# Mutating a minibinder against a RelE/ParE family toxin

The target was a bacterial type II toxin of the RelE/ParE family: MMFSLRLTEAAQSDIIEILVWSEAEFGERVRGLYEHLIATALRDIAAAPERPGSKSRPELGSDARSWHLRGSRDRARRSDGVVNRPRHFLIYKVADNRTIVITRILHDAMELRRHLPSSADHPFRDADH

The starting binder was 63 residues long: MEKKFLPLIKVLIELAKDNPGSIDNPIEIFEELEEKGKGDPEFRKEFDKAFKELMEIKKLKKK

Folding the sequences together gives this model.
Amino acid sequence: MMFSLRLTEAAQSDIIEILVWSEAEFGERVRGLYEHLIATALRDIAAAPERPGSKSRPELGSDARSWHLRGSRDRARRSDGVVNRPRHFLIYKVADNRTIVITRILHDAMELRRHLPSSADHPFRDADH
Amino acid sequence: MEKKFLPLIKVLIELAKDNPGSIDNPIEIFEELEEKGKGDPEFRKEFDKAFKELMEIKKLKKK
């Protein structure tokens, strides 16, 4: 069973930010490793969106799932290296038409609810206001 | 400035090359990026090369 991928504008911007950051921090070769890692992760999710290691994330949306890029690291290894400690995960959902919508790609140290604007999915903040 | 979009294009090409048809609307994404970068000749040059590669991949998609 094949799924198609759709990247939201937010996900496209997230990818660009990661790649710009990786080049600025580590240079062109490491940016290339991040390019390959992200492509590999997208391929992994397209092949099996509920693969082992994928997590249901109802706090981010009723259909939301996450895939940490470390789960694709070994498949993304190249002769010139690999991203040793991937620190990002994909946020996505499976739509009705066999399409996977990639909504965000976020650093795992970030507060996820701050980047997915839905007050119903943030019980800690709804009580304050 | 506009050259920051080239790495996204590289991700999309790699994904399409290994699994033709895995991206639902790659032409639409490329067209949006072309519009964003049309004022930069260096981006334009690299974009045209990448777009030609994408179209070759889609031809092979026929099996």

The site lay mainly on the target's helices, where hydrophobic Ile16, Leu19 and Leu42 sat among charged Arg31, Glu35 and Arg43. Beside them ran a strand from Ser4 to Leu7. The binder laid its first helix on the helical surface and met the strand with the loop and helix that followed.

All structures and effects on binding here are a prediction model's presumably reasonable guesses, not measurements. Each trial made one mutation in the template, meaning the best design up to that point.

## Trial 1: leucine 12 to methionine

Leu12, in the binder's first helix, only grazed the target's Leu7. Changing it to methionine was predicted to leave binding about the same, so the template stayed. Met12 made no lasting contact, which suggested that this position contributed little directly.

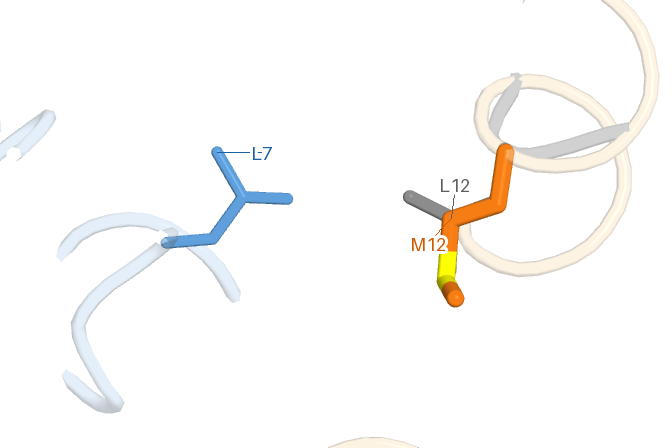
Leucine 12 to methionine near target Leu7, with the old side chain gray, the new one orange and target residues blue. Throughout, dashed lines are the polar contacts of just the one model drawn; a bond that most other predictions lack is treated as absent in the text.

## Trial 2: leucine 15 to tyrosine

The binder's Leu15 rested against the target's Leu42 and Arg43. With tyrosine there, the design scored far below the template and could not be placed on the target with confidence. The larger ring and its polar hydroxyl may have been too much for a space that suited leucine.

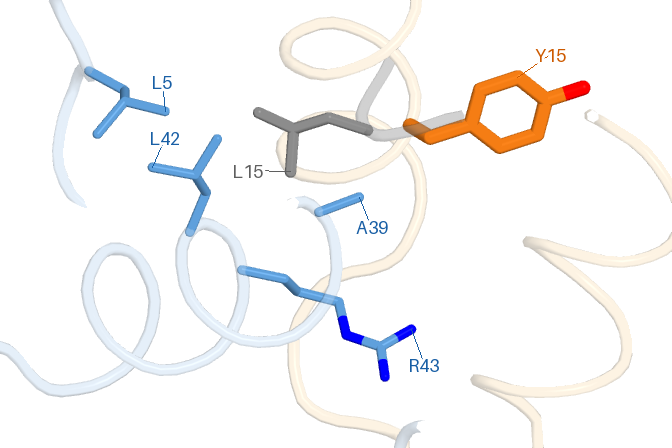
Leucine 15 to tyrosine, with target Leu5, Ala39, Leu42 and Arg43.

## Trial 3: glutamate 14 to arginine

The binder's Glu14 hydrogen-bonded to the target's His36, lay against it and Ala39, and formed a salt bridge with Arg43. Arginine was expected to hurt, and no reliable binding arrangement emerged. The mutation removed a hydrogen-bond acceptor and probably brought positive charge near the target's Arg43.

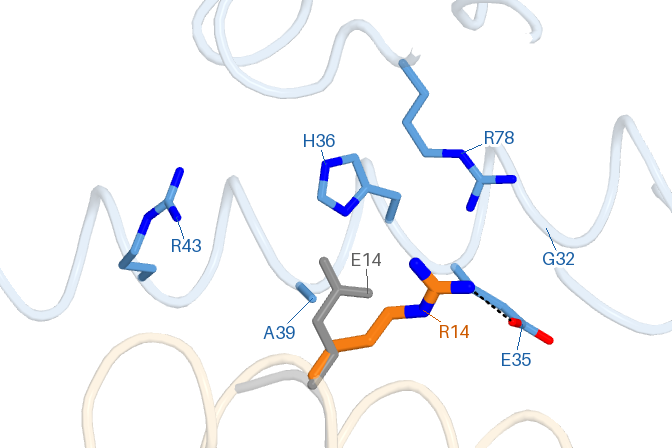
Glutamate 14 to arginine, with target residues including Glu35, His36, Ala39 and Arg43.

## Trial 4: proline 7 to phenylalanine

Pro7, early in the binder's first helix, touched the target's Leu19 and Arg31. Phenylalanine was predicted to boost binding greatly, and this design became the template.

Phe7 kept those contacts and reached the target's Val20, while the binder's Lys3 gained a salt bridge with target Glu23. The broad ring probably covered more of the hydrophobic patch. Removing proline, which cannot donate a backbone hydrogen bond, may also have steadied the helix.

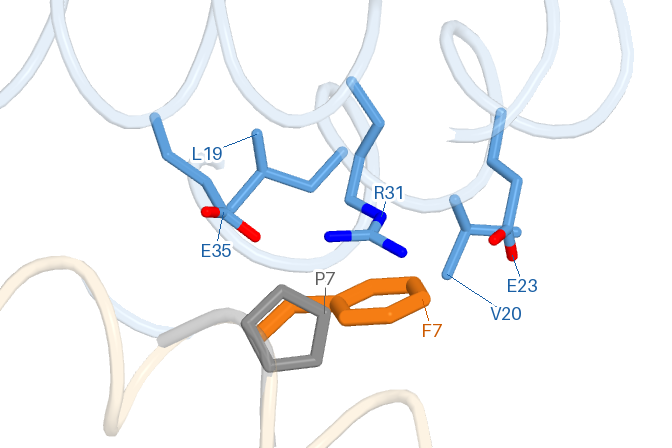
Proline 7 to phenylalanine, with target Leu19, Val20, Glu23, Arg31 and Glu35.

## Trial 5: glutamate 14 to methionine

In the new template, Glu14 still hydrogen-bonded to the target's His36 and lay against Ala39. The methionine variant was far inferior by the score, and its position on the target was uncertain. Since a neutral side chain also fared badly, charge repulsion could not be the whole story here. Both replacements lacked the carboxylate, which pointed to the bond with His36.

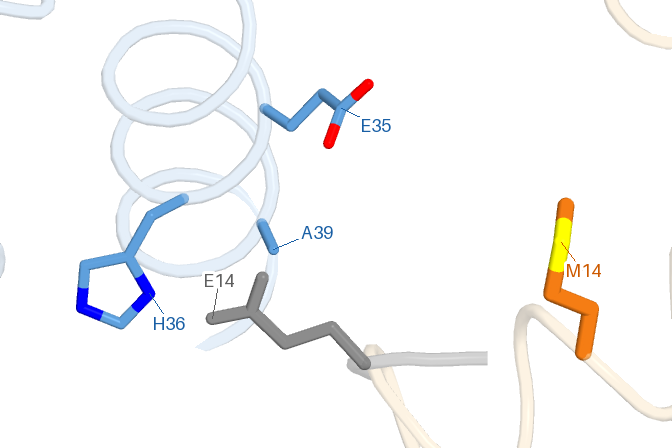
Glutamate 14 to methionine, laid onto the earlier design's pose, with target Glu35, His36 and Ala39.

## Trial 6: phenylalanine 5 to glutamine

The binder's Phe5 leaned on the target's Ile16. Glutamine was expected to hurt badly, and the model found no convincing fit. A polar amide was presumably a poor cover for isoleucine, though the ring may also have supported the binder's own fold.

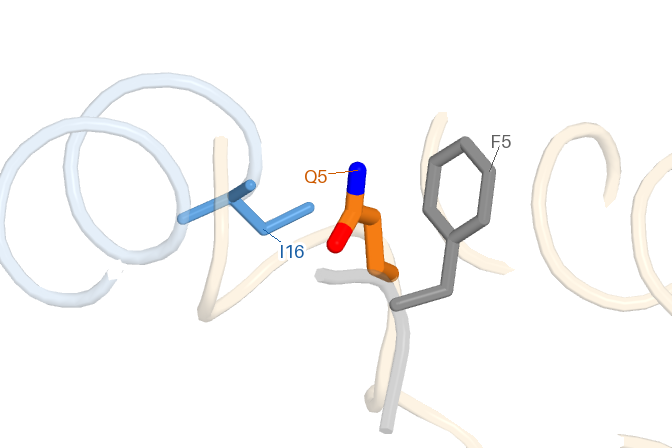
Phenylalanine 5 to glutamine, laid onto the earlier design's pose, with target Ile16.

## Trial 7: phenylalanine 7 to leucine

The binder's Phe7 spanned the target's Leu19, Val20 and Arg31. Leucine scored below it, so phenylalanine stayed. Leu7 touched the same residues, but the salt bridge from binder Lys3 to target Glu23 disappeared. The ring's greater area may have held this end of the helix more snugly.

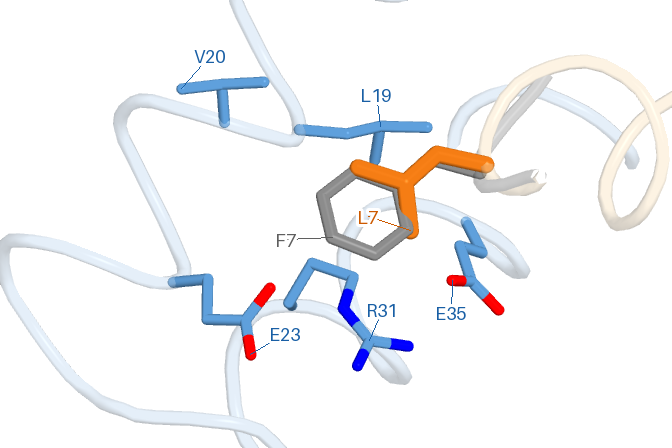
Phenylalanine 7 to leucine, with target Leu19, Val20, Glu23, Arg31 and Glu35.

## Trial 8: lysine 4 to alanine

The binder's Lys4 lay across the target's Ile16 and Val20. Shortening it to alanine was predicted to diminish binding. Ala4 scarcely reached either residue, suggesting that lysine's long hydrocarbon stem had provided useful packing.

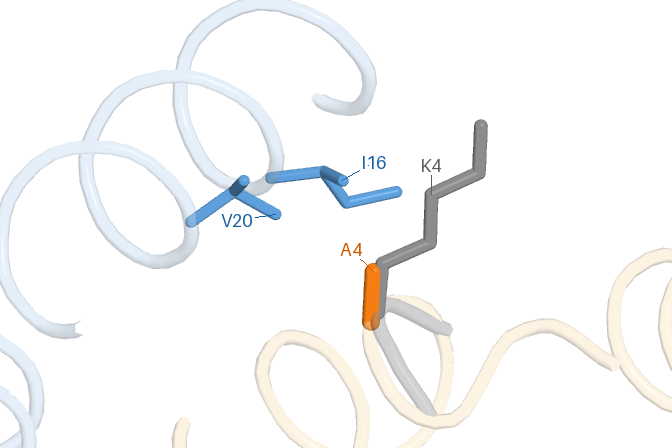
Lysine 4 to alanine, with target Ile16 and Val20.

## Trial 9: aspartate 18 to glutamine

Asp18, at the end of the binder's first helix, lay against the target's Arg43 and formed a salt bridge with it. Glutamine was inferior by the score. Gln18 kept the contact without the charge pairing, and the binder's Asp24 settled against target Arg6. This trial alone could not separate the effect of lost charge from that of added length.

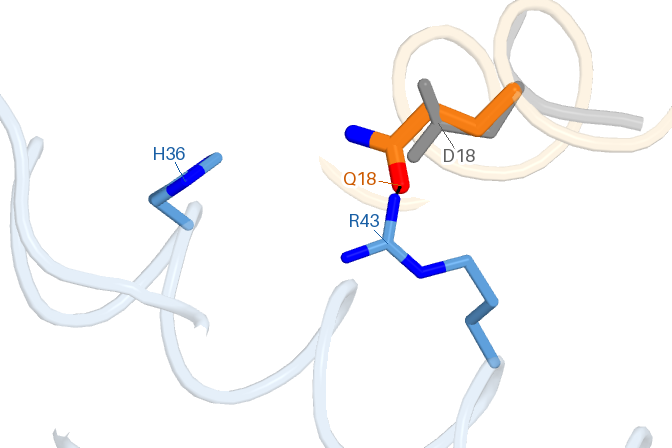
Aspartate 18 to glutamine, with target His36 and Arg43.

## Trial 10: asparagine 19 to alanine

Asn19, in the loop after the binder's first helix, touched the target's Met2. The alanine variant scored far below the template and had no dependable placement. That contact hardly explained so large a drop. Asparagine often supports turns, so the loop's shape may have suffered.

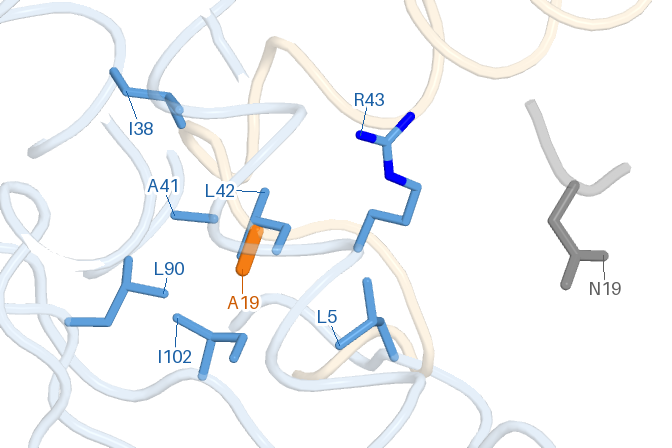
Asparagine 19 to alanine, laid onto the earlier design's pose, with target residues including Leu5, Leu42 and Arg43.

## Trial 11: lysine 4 to leucine

Leucine next replaced the binder's Lys4, which covered the target's Ile16 and Val20. It was predicted to diminish binding sharply, and the complex could not be modelled confidently. Hydrophobic neighbours evidently did not guarantee that a hydrophobic residue would suit. Both alanine and leucine lacked lysine's reach and charged tip, and either might have mattered.

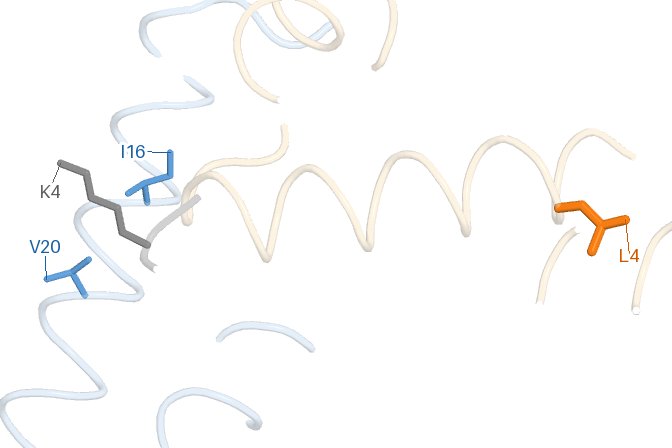
Lysine 4 to leucine, laid onto the earlier design's pose, with target Ile16 and Val20.

## Trial 12: asparagine 19 to valine

The binder's Asn19, beside the target's Met2, was now changed to valine. This design was far inferior by the score, again without a trustworthy arrangement. Neither nonpolar replacement had served, consistent with a need for asparagine's amide or its tolerance of unusual backbone angles.

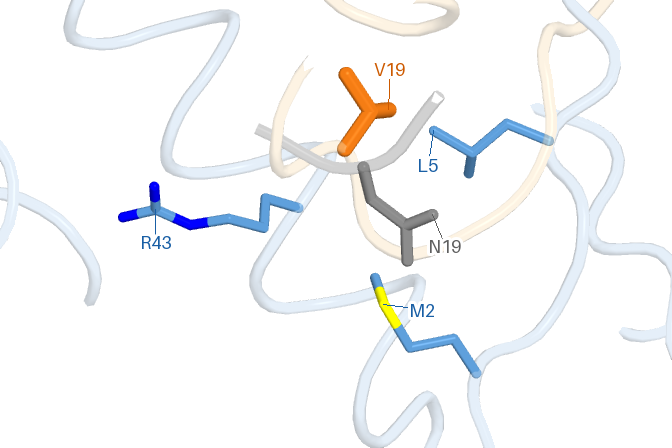
Asparagine 19 to valine, laid onto the earlier design's pose, with target Met2, Leu5 and Arg43.

## Trial 13: aspartate 18 to valine

Valine took the place of the binder's Asp18, the salt-bridge partner of target Arg43. The design scored about level with the template, which was retained. Val18 still lay against Arg43, although the binder's Leu15 lost touch with target Leu5. The salt bridge thus looked dispensable, and glutamine's length became a likelier reason for its result.

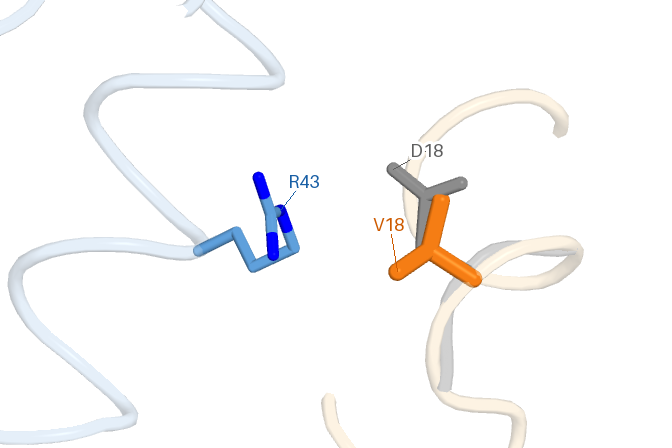
Aspartate 18 to valine, with target Arg43.

## Trial 14: phenylalanine 7 to valine

The binder's Phe7, over the target's Leu19, Val20 and Arg31, was changed to valine. This was expected to hurt. Val7 touched Ile16, Leu19 and Arg31 but missed Val20, and binder Lys3 again lost its salt bridge with target Glu23. As with leucine, a smaller aliphatic group seemed unable to match the ring.

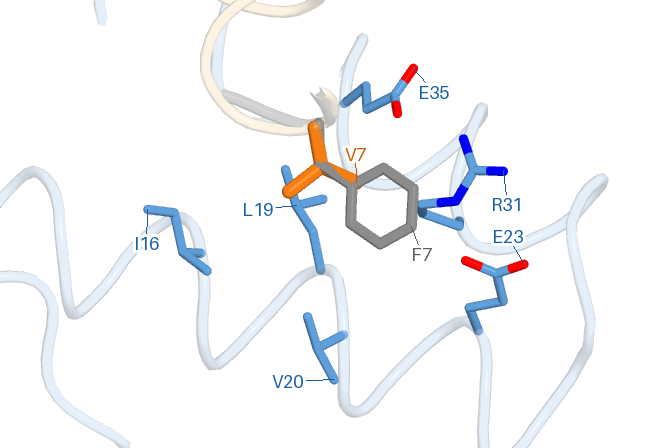
Phenylalanine 7 to valine, with target residues including Ile16, Leu19, Val20 and Arg31.

## Trial 15: aspartate 18 to tyrosine

Tyrosine was then substituted for the binder's Asp18, which paired with target Arg43. The result scored far below the template. The binder shifted, Tyr18 held no steady contact, and binder Asp24 came against target Arg6. Size offered the simplest reading of this position: compact aspartate and valine fitted, longer glutamine did worse, and bulky tyrosine did worst.

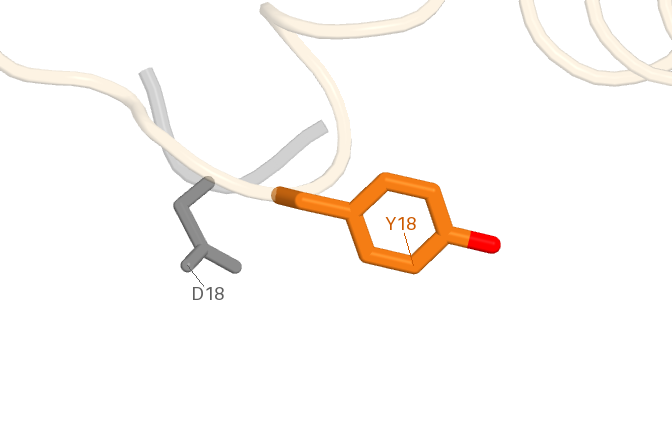
Aspartate 18 to tyrosine, with the old binder laid onto the new pose and no target residue close enough to draw.

## Trial 16: leucine 8 to threonine

The binder's Leu8 nestled among the target's Gln12, Ile15 and Ile16. Threonine was predicted to diminish binding substantially.

Thr8 stayed against Gln12 and hydrogen-bonded to its backbone, but lost both isoleucines. Elsewhere, binder Asn19 met target Arg43, while binder Asn25 touched target Arg6 and binder Glu28 formed a salt bridge with it. These gains apparently could not repay the lost hydrophobic packing.

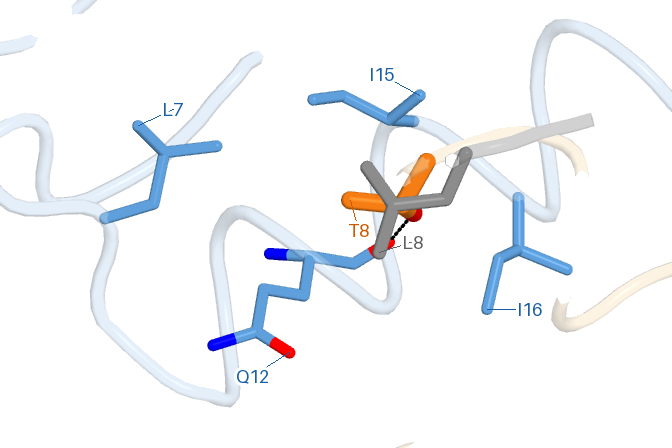
Leucine 8 to threonine, with target Leu7, Gln12, Ile15 and Ile16.

## Trial 17: asparagine 25 to histidine

Asn25, in the binder's second helix, only brushed the target's Arg6. Histidine was superior by the score, and the mutation was kept.

His25 lay against the target's Arg6 and Leu7 and hydrogen-bonded to the Leu7 backbone. Binder Asn19 gained a hydrogen bond to the backbone of target Phe3, while binder Ser22 met Ser4 and bonded to the Leu5 backbone. In exchange, binder Val11 left target Ala39, Leu15 left Arg43, and Asp18 lost its salt bridge. A closer grip on the strand probably outweighed those losses.

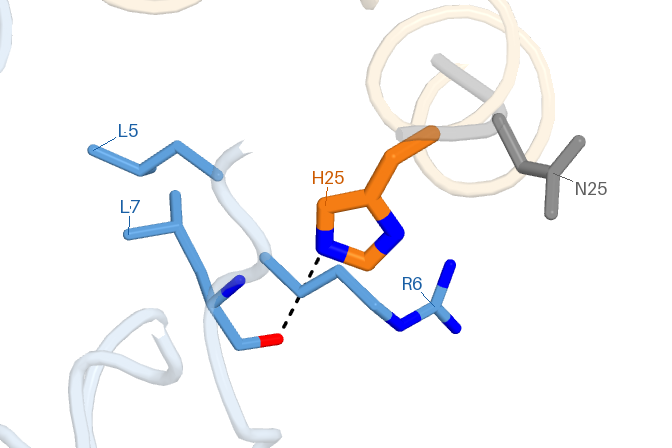
Asparagine 25 to histidine, with target Leu5, Arg6 and Leu7.

## The resulting design

The best design carried proline 7 to phenylalanine and asparagine 25 to histidine. It scored far above the start, with a confidently predicted interface.

Its sequence was: MEKKFLFLIKVLIELAKDNPGSIDHPIEIFEELEEKGKGDPEFRKEFDKAFKELMEIKKLKKK

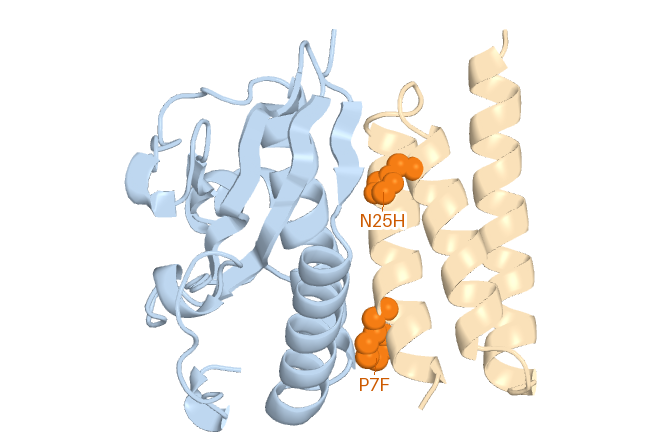
The final complex, with the target pale blue, the binder pale orange and side chains differing from the start as orange spheres.

## What the predictions favored

On the target's helices, the predictions favored hydrophobic cover: an aromatic ring at binder position 7 over Leu19 and Val20, Phe5 against Ile16, Leu8 against Ile15 and Ile16, and Leu15 against Leu42. They also preferred long, charged Lys4 over Ile16, and Glu14 hydrogen-bonded to His36.

Along the target's strand and the loop before it, they favored polar side chains able to bond to its backbone, as the binder's Asn19, Ser22 and His25 did. Binder position 18 seemed to need compactness more than charge.

The changes to avoid in the binder were bulk at 15 or 18, polar residues at 5 or 8, smaller side chains at 7, and giving up Lys4, Glu14 or Asn19.